The starting design was an antibody Fv modelled against a YgdI/YgdR family lipoprotein from Periweissella, possibly a single domain of it.

Target sequence: MLKKLLLIPLAATSGLLLAGCGSSTLDGSYKGHLNLIGTRSTETLEFNGHHVTALQNGAKTGETGTYVLNGKQVKLNIDNAHMTFNVTNHGNDLVVTDADGIKALAHGTPYLKIAGQ

Starting design: VH: EVQLQESGPSLVKPSQTLSLTCSVTGDSVTSNYWSWIRKFPGNKLEYMGYIYYDGYTKYHPSLKSRISITRDTSKNQYYLQLNSVTTEDTATYYCARVDGDYWGQGTSVTVSS VL: DIVLTQSPATLSVTPGDSVSLSCRASQSVSNYLHWYQQKSHESPRLLIKYASQSVSGIPSRFSGSGSGTDFTLSINSVETEDFGMYFCQQLKGRPITFGGGTKLEIK

The two are predicted to dock like this:
């Protein structure tokens, strides 16, 4: 941790490693394919700073929400509906561990980081 | 054809544990989410919780301290356990597949001294 | 909890009438809303899923509409077998909740 504070070559932080200075954040977009009782959809989570936006099939589905990244756990809140993820695959995957409502059926579903621009 | 059937006592004393069984035929308790729902006198429905095949459970927050939903895959059954019951737990109890397409017939449970 | 308010509490109609039942959510549930029918001494029966999707085996006179906070179940030309209780259920928030119900009864 101390060594990372001395050697942050691109002031842009890696999602899991910036510490001692403030809260960790995610950046970019992650896409999941959901099957909720036979209803299939694609959901994209766009992370920007401390905010997250959900898009379903390309369209925003609610208010821009918030999230907390704590170690390898992400907990997001959009429209008072919470989802929790484990961060795996070197930050490229968010795997659903818990959710409110019917999205709890997405337990174990990976949201994969969209390859960057 | 999927069928669910509740079984258990119709009368439980206050402070005791209510234990109910749901027997599932036509589907496997390992292939879906399985729930318990109750209907109070006065037609109020409450979603109590559910269980998935890997033991993942979700409970109504007001019940979390005293509810347990478990399963036995060899018997193709799942169970409700509700501890420390009061007269306010008097209801008809249903087992159901989470998607709401299959329900048991319901079992009436009275909590009384 | 997300509160679902159903109105009216009781709806008295003559067979052949067309009716609409209302369900209003205290906050957005998107399209995560199901409708159930329950007749006396029977289990609930799923009528409509995800606000407007049909369910196999349900007569086409039942249809659903709405999204967000305001939802409607429509019954075109009520039949005598349709009398009973109707409940909405939201599956967006925690916990999953039901509305208080609408009783559909013969006038």
């Amino acid at each position: 941790m101390l060594k990372k504070l001395l050697l942050i070559p691109l002031a842009a932080t890696s999602g899991l490693l910036l510490a001692g200075c403030g809260s960790s954040t995610l950046d970019g977009s992650y896409k999941g394919h959901l099957n909720l009782i036979g209803t299939r959809s694609t959901e994209t989570l766009e992370f920007n700073g401390h905010h997250v936006t959900a898009l379903q099939n390309g369209a925003k589905t609610g208010e821009t929400g918030t999230y907390v990244l704590n170690g390898k756990q992400v907990k997001l809140n959009i429209d008072n509906a919470h989802m929790t993820f484990n961060v795996t695959n070197h930050g490229n995957d968010l795997v659903v561990t818990d959710a409110d409502g019917i999205k709890a059926l997405a337990h174990g579903t990976p949201y994969l980081k969209i390859a960057g621009q | 054809e999927v069928q669910l059937q509740e079984s258990g006592p119709s009368l439980v004393k206050p402070s005791q544990t209510l234990s109910l069984t749901c027997s599932v035929t036509g589907d496997s308790v390992t292939s879906n989410y399985w729930s318990w729902i109750r209907k109070f006198p006065g037609n109020k429905l409450e979603y109590m919780g559910y269980i998935y095949y890997d033991g993942y459970t979700k409970y109504h927050p007001s019940l979390k301290s005293r509810i347990s939903i478990t399963r036995d895959t060899s018997k193709n059954q799942y169970y409700l356990q509700l501890n420390s019951v009061t007269t306010e737990d008097t209801a008809t109890y249903y087992c159901a597949r989470v998607d709401g397409d299959y329900w048991g017939q319901g079992t009436s449970v009275t909590v009384s001294s | 909890d997300i509160v679902l308010t159903q109105s009216p509490a009781t709806l008295s109609v003559t067979p052949g009438d067309s009716v609409s039942l209302s369900c209003r959510a205290s906050q957005s549930v998107s399209n995560y809303l199901h409708w159930y029918q329950q007749k006396s001494h029977e289990s609930p029966r799923l009528l409509i899923k995800y606000a407007s999707q049909s369910v196999s085996g349900i007569p086409s006179r039942f249809s659903g509409s709405g999204s967000g906070t305001d939802f409607t179940l429509s019954i075109n030309s009520v039949e005598t077998e349709d009398f009973g209780m109707y409940f909405c259920q939201q599956l967006k928030g925690r916990p999953i909740t039901f509305g208080g119900g609408t009783k559909l009864e013969i006038k």

Binder residues are marked HC (heavy chain) or LC (light chain) and numbered sequentially along each chain, not by an antibody scheme. All structures and outcomes here are computed predictions, untested by experiment.

The two chains sat around a short target helix, Ile102 to Leu105. HC Tyr33 and Val98 rested against target Leu105, while LC Tyr32 and Leu91 met target Ile102. CDR-H2 made polar contacts with target Asp98, Ala99 and His107, and CDR-L2 reached a second stretch of the target, Leu36 to Thr39. Each step mutated the template, meaning the best design so far.

## Step 1: LC 50 and 91

Against the target, the form with LC Tyr50→Leu and LC Leu91→Asp was predicted to perform far worse than the template. LC Tyr50 had hydrogen-bonded to the backbone of target Leu36, and LC Leu91 had leaned on target Ile102. The variant had no reliable pose. Losing the hydroxyl or putting a charge beside isoleucine could each have been responsible.

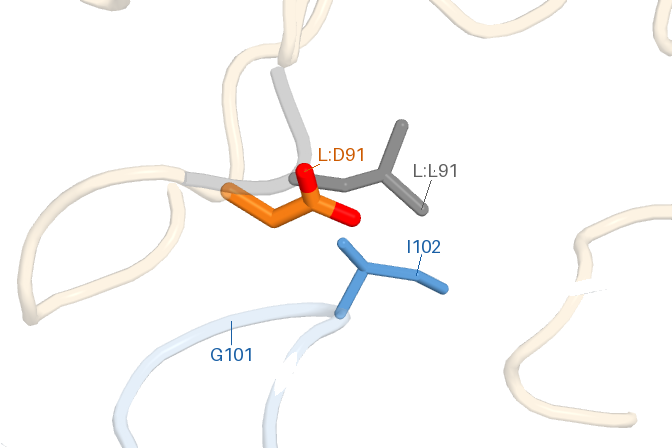
LC Leu91→Asp beside target Gly101 and Ile102, with the old side chain gray, the new one orange and target residues blue. Throughout, dashed lines are the polar contacts of just the one model drawn; the text follows the consensus of the predictions, so the two can differ.

## Step 2: HC 33 and LC 91

For the HC Tyr33→Phe and LC Leu91→Val variant, the modelled interface bound better, and it became the template. HC Phe33 gave up a hydrogen bond to the backbone of target Ala104 but stayed against Leu105. LC Val91 kept both the packing and the backbone-to-backbone hydrogen bond with target Ile102. Contacts with target Ile37 and Ala81 faded elsewhere, so the contacts did not explain the gain, and neither mutation could be credited alone.

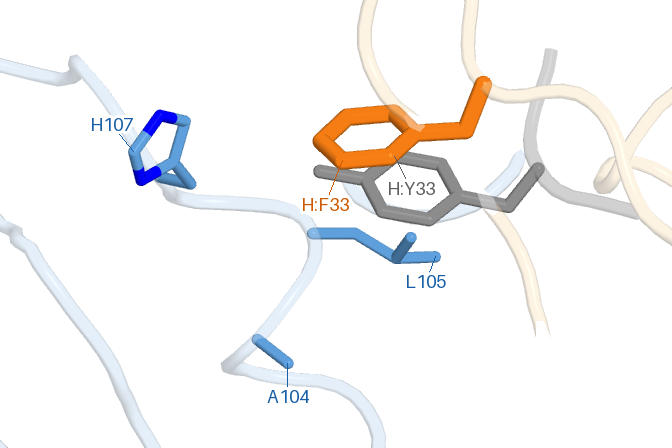
HC Tyr33→Phe with target Ala104, Leu105 and His107.

## Step 3: HC 54 and LC 92

Next came HC Asp54→Tyr and LC Lys92→Phe, and predicted binding worsened sharply. HC Asp54 had hydrogen-bonded to target His107, while LC Lys92 only grazed target Gly101. The variant could not be placed with confidence. One or both aromatic rings may have been too bulky for these sites.

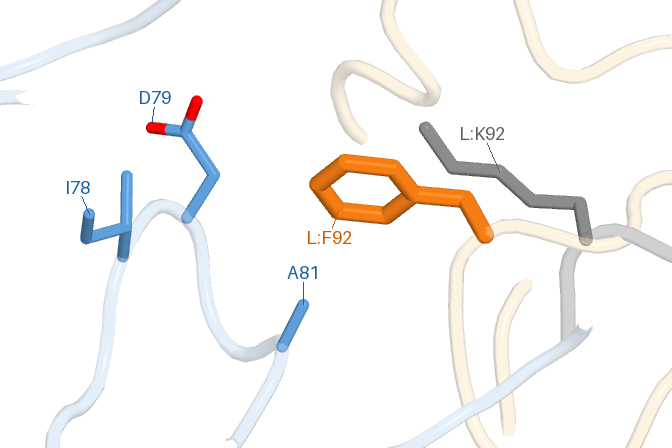
LC Lys92→Phe with target Ile78, Asp79 and Ala81.

## Step 4: HC 58

With HC Lys58→Arg, the binder was expected to grip the target less well. Arginine kept the salt bridge to target Asp98 but lost lysine's hydrogen bond to the Ala99 backbone and its packing on Ala104. Contacts gained with target Ile37, Ala81 and Gly101 did not compensate. Preserving the charge was not enough, perhaps because the broad guanidinium group fitted poorly against the backbone.

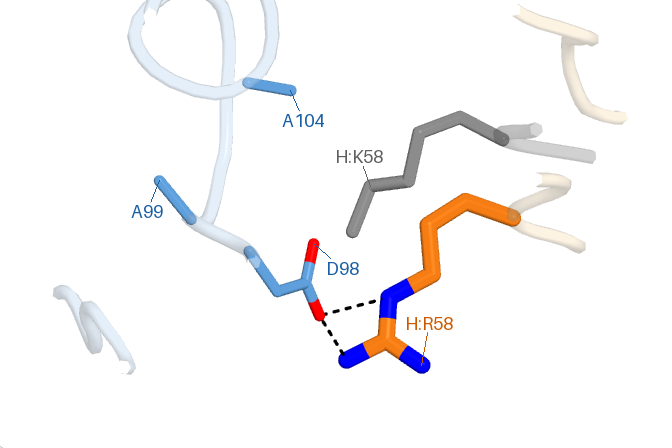
HC Lys58→Arg with target Asp98, Ala99 and Ala104.

## Step 5: HC 98

According to the prediction, the HC Val98→Ile variant bound worse than the template. This CDR-H3 residue still touched target Leu105, but other contacts rearranged. Despite some gains, HC Tyr50 moved from target Leu105 to Ala104, HC Tyr56 left target His107, and HC Lys58 lost its bond to target Ala99. The extra carbon may have nudged CDR-H2 out of place.

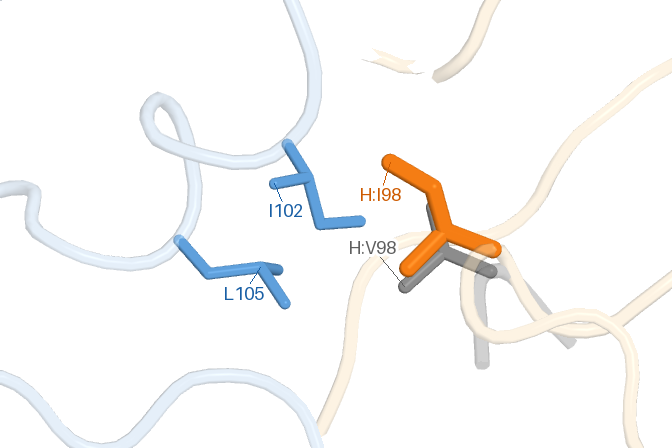
HC Val98→Ile with target Ile102 and Leu105, the old binder laid onto the new pose.

## Step 6: LC 49 and 50

The form with LC Lys49→Pro and LC Tyr50→Ile performed far worse than the template in the prediction, with no dependable pose. LC Lys49, a framework residue, had only brushed target Ile37 and Gly38. Proline there might have distorted the entry to CDR-L2, while isoleucine could not reproduce tyrosine's hydrogen bond to target Leu36.

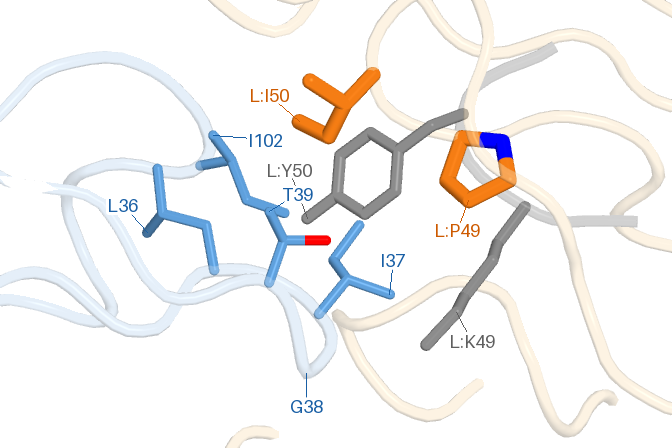
LC Lys49→Pro and Tyr50→Ile with target Leu36 to Thr39 and Ile102.

## Step 7: HC 99 and LC 50

For the HC Asp99→Lys and LC Tyr50→Arg variant, computed binding was far worse. HC Asp99 had made only glancing contact with target Ile37, whereas LC Tyr50 had held target Leu36 and Thr39. No clear pose emerged. Two new positive side chains near leucine and isoleucine were plausibly a poor match, though losing the tyrosine may have sufficed.

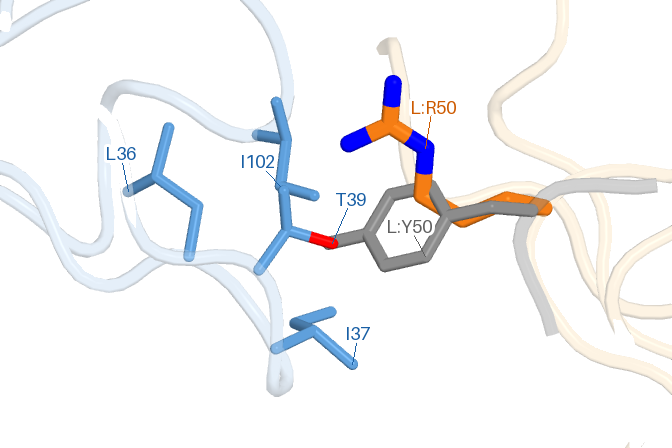
LC Tyr50→Arg with target Leu36, Ile37, Thr39 and Ile102.

## Step 8: HC 52 and 56

The mutations here were HC Tyr52→Trp and HC Tyr56→Phe, and predicted binding fell steeply. Both tyrosines had lain against target His107, and HC Tyr56 had also hydrogen-bonded to target Asp98. Although both sites stayed aromatic, the pose became uncertain, suggesting that ring size at the first, the hydroxyl at the second, or both mattered.

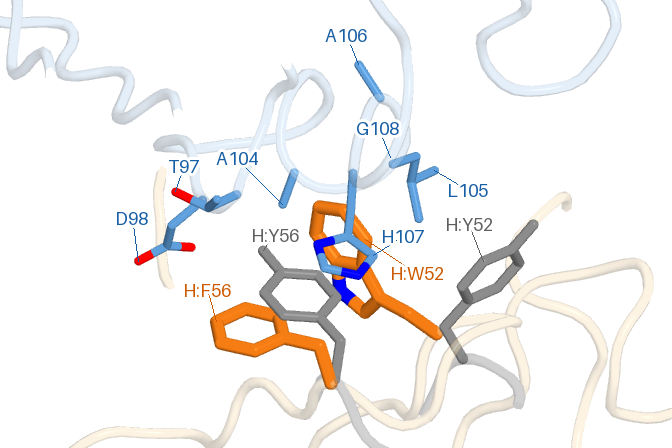
HC Tyr52→Trp and Tyr56→Phe laid onto the earlier pose, near target Asp98, Ala104 and His107.

## Step 9: HC 33

With HC Phe33→Asp, the binder's modelled grip was far worse, and it found no convincing pose. The ring had covered target Leu105, as tyrosine had before it. A short, charged aspartate offers little to a leucine, so this single mutation suggested that the site needed hydrophobic surface.

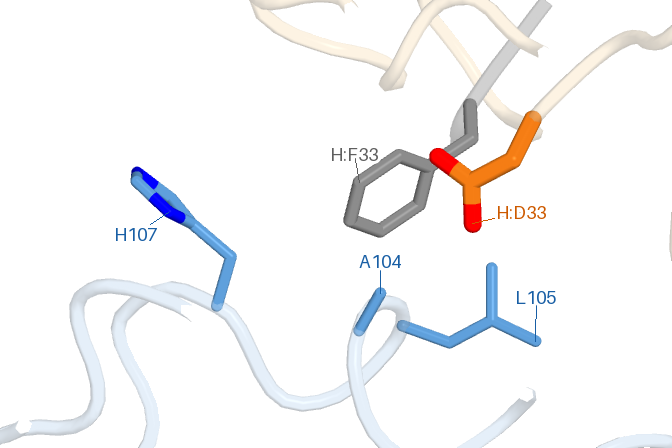
HC Phe33→Asp with target Ala104, Leu105 and His107.

## Step 10: HC 50 and LC 32

The prediction had the HC Tyr50→Asp and LC Tyr32→His variant binding far worse than the template. The two rings had contacted target Leu105 and Ile102, respectively. Without a trustworthy pose the cause remained open, but both replacements brought more polar chemistry to the helix's hydrophobic residues.

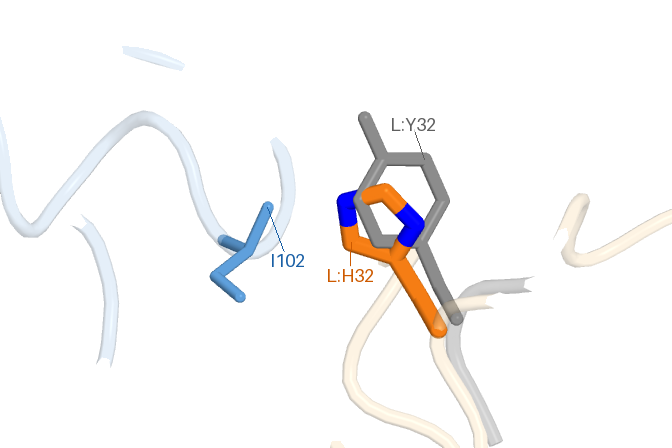
LC Tyr32→His laid onto the earlier pose, beside target Ile102.

## Step 11: HC 29 and 58

Against the target, the HC Val29→Ile and HC Lys58→Arg form was computed to perform far worse than the template, and its placement was unresolved. Arginine alone had cost the bond to target Ala99, with a milder penalty. HC Val29 had no steady target contact, so any added harm from isoleucine was probably indirect, perhaps through the shape of CDR-H1.

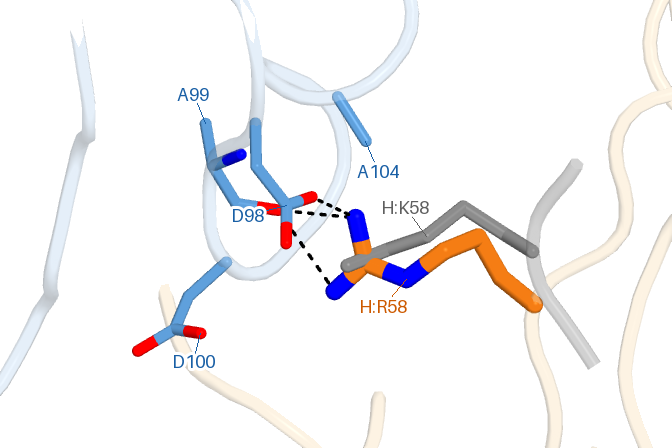
HC Lys58→Arg with target Asp98, Ala99, Asp100 and Ala104.

## Step 12: HC 56 and LC 49

For the HC Tyr56→Gln and LC Lys49→Gln variant, the interface was predicted to bind worse. HC Gln56 made no lasting contact where tyrosine had bridged target Asp98 and His107, while LC Gln49 settled against target Gly38. The pose shifted. HC Tyr52 picked up a hydrogen bond to target Asp98, but HC Asp54 and Lys58 lost theirs to target His107 and Ala99. The missing ring may have helped hold CDR-H2 in position.

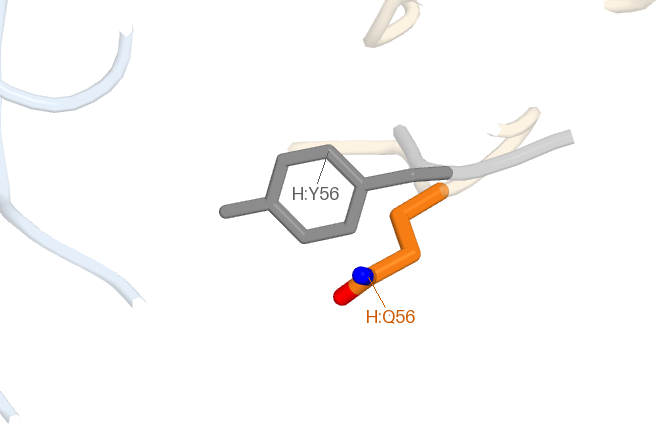
HC Tyr56→Gln, the old binder laid onto the new pose, with no target residue close enough to draw.

## Step 13: HC 57

This time the mutation was HC Thr57→Lys, and predicted binding improved, making it the template. Neither side chain touched the target consistently. Neighbouring HC Tyr56 gained packing on target Ala104 and LC Lys92 returned to target Ala81, while HC Tyr50 left target Leu105. A small loop adjustment was possible, but no direct contact explained the benefit.

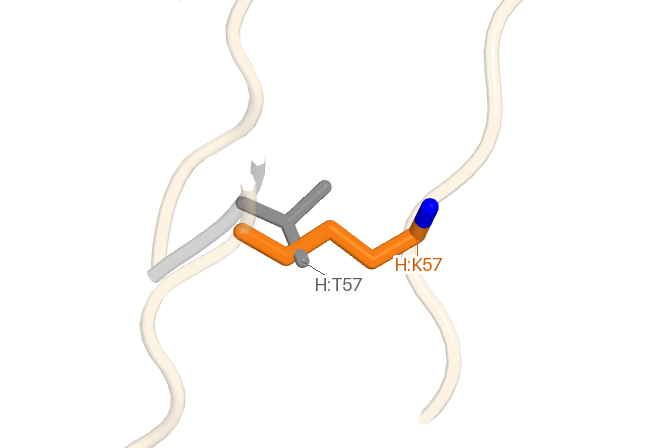
HC Thr57→Lys, with no target residue near enough to show.

## Step 14: HC 50 and 58

With HC Tyr50→Leu and HC Lys58→Asn, the binder was expected to grip far better, and both mutations were carried forward. HC Leu50 only skimmed target Ala104 and Leu105, where tyrosine had pressed on Ala104. HC Asn58 traded the salt bridge with target Asp98 for a hydrogen bond and kept the bond to the Ala99 backbone.

Elsewhere, LC Arg94 took over the salt bridge to target Asp98, LC Gly93 gained a backbone hydrogen bond with target Gly101, and HC Phe33 reached target His107. The smaller side chains may have let CDR-L3 settle closer, though their separate contributions were unknown.

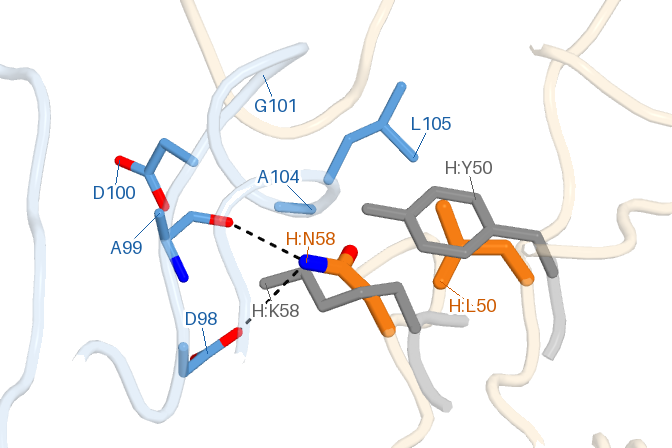
HC Tyr50→Leu and Lys58→Asn with target Asp98 to Gly101, Ala104 and Leu105.

## Step 15: HC 56 and LC 50

According to the prediction, the HC Tyr56→Arg and LC Tyr50→Phe variant bound far worse than the template. HC Arg56 hydrogen-bonded to target His107 and the Thr97 backbone but abandoned Asp98 and Ala104, and HC Asn58 lost its bonds to target Asp98 and Ala99. LC Phe50 packed broadly on target Leu36, Ile37, Thr39 and Ile102 but lacked the hydroxyl for the Leu36 backbone. The new contacts apparently could not replace the lost ones.

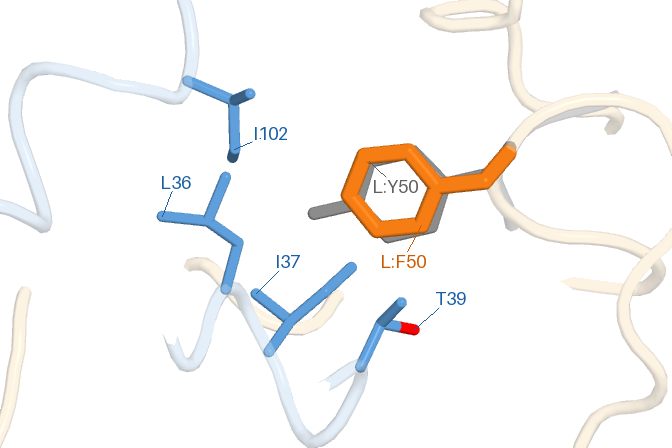
LC Tyr50→Phe with target Leu36, Ile37, Thr39 and Ile102.

## The design and its target

The best design came from step 14. It carried HC Tyr33→Phe, Tyr50→Leu, Thr57→Lys and Lys58→Asn, plus LC Leu91→Val. It had a confidently modelled interface and was predicted to bind far better than the start.

Final design: VH: EVQLQESGPSLVKPSQTLSLTCSVTGDSVTSNFWSWIRKFPGNKLEYMGLIYYDGYKNYHPSLKSRISITRDTSKNQYYLQLNSVTTEDTATYYCARVDGDYWGQGTSVTVSS VL: DIVLTQSPATLSVTPGDSVSLSCRASQSVSNYLHWYQQKSHESPRLLIKYASQSVSGIPSRFSGSGSGTDFTLSINSVETEDFGMYFCQQVKGRPITFGGGTKLEIK

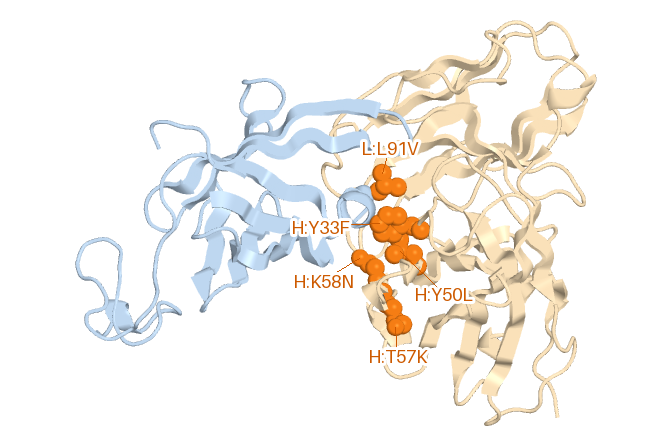
The final complex, with the target pale blue, the binder pale orange and side chains that differ from the start as orange spheres.

The predictions favored hydrophobic cover for the target helix: HC Phe33 and Val98 on target Leu105, and LC Tyr32 and Val91 on target Ile102. Around it they favored precise polar contacts, with HC Tyr56, HC Asn58 and LC Arg94 converging on target Asp98, and the last two also bonding to the Ala99 backbone. Asparagine at HC 58 did best in company with leucine at HC 50, and lysine was preferred at HC 57. HC Tyr52 and Asp54 held target His107, while LC Tyr50 supplied a hydrogen bond to the target's Leu36 backbone.

They disfavored aspartate facing the helix, isoleucine at HC 98, arginine at HC 58 and changes that broke the bond to target Ala99. Every variant replacing LC Tyr50 or HC Tyr56 also fared worse, although always alongside a second mutation, so keeping both tyrosines looked the safer choice.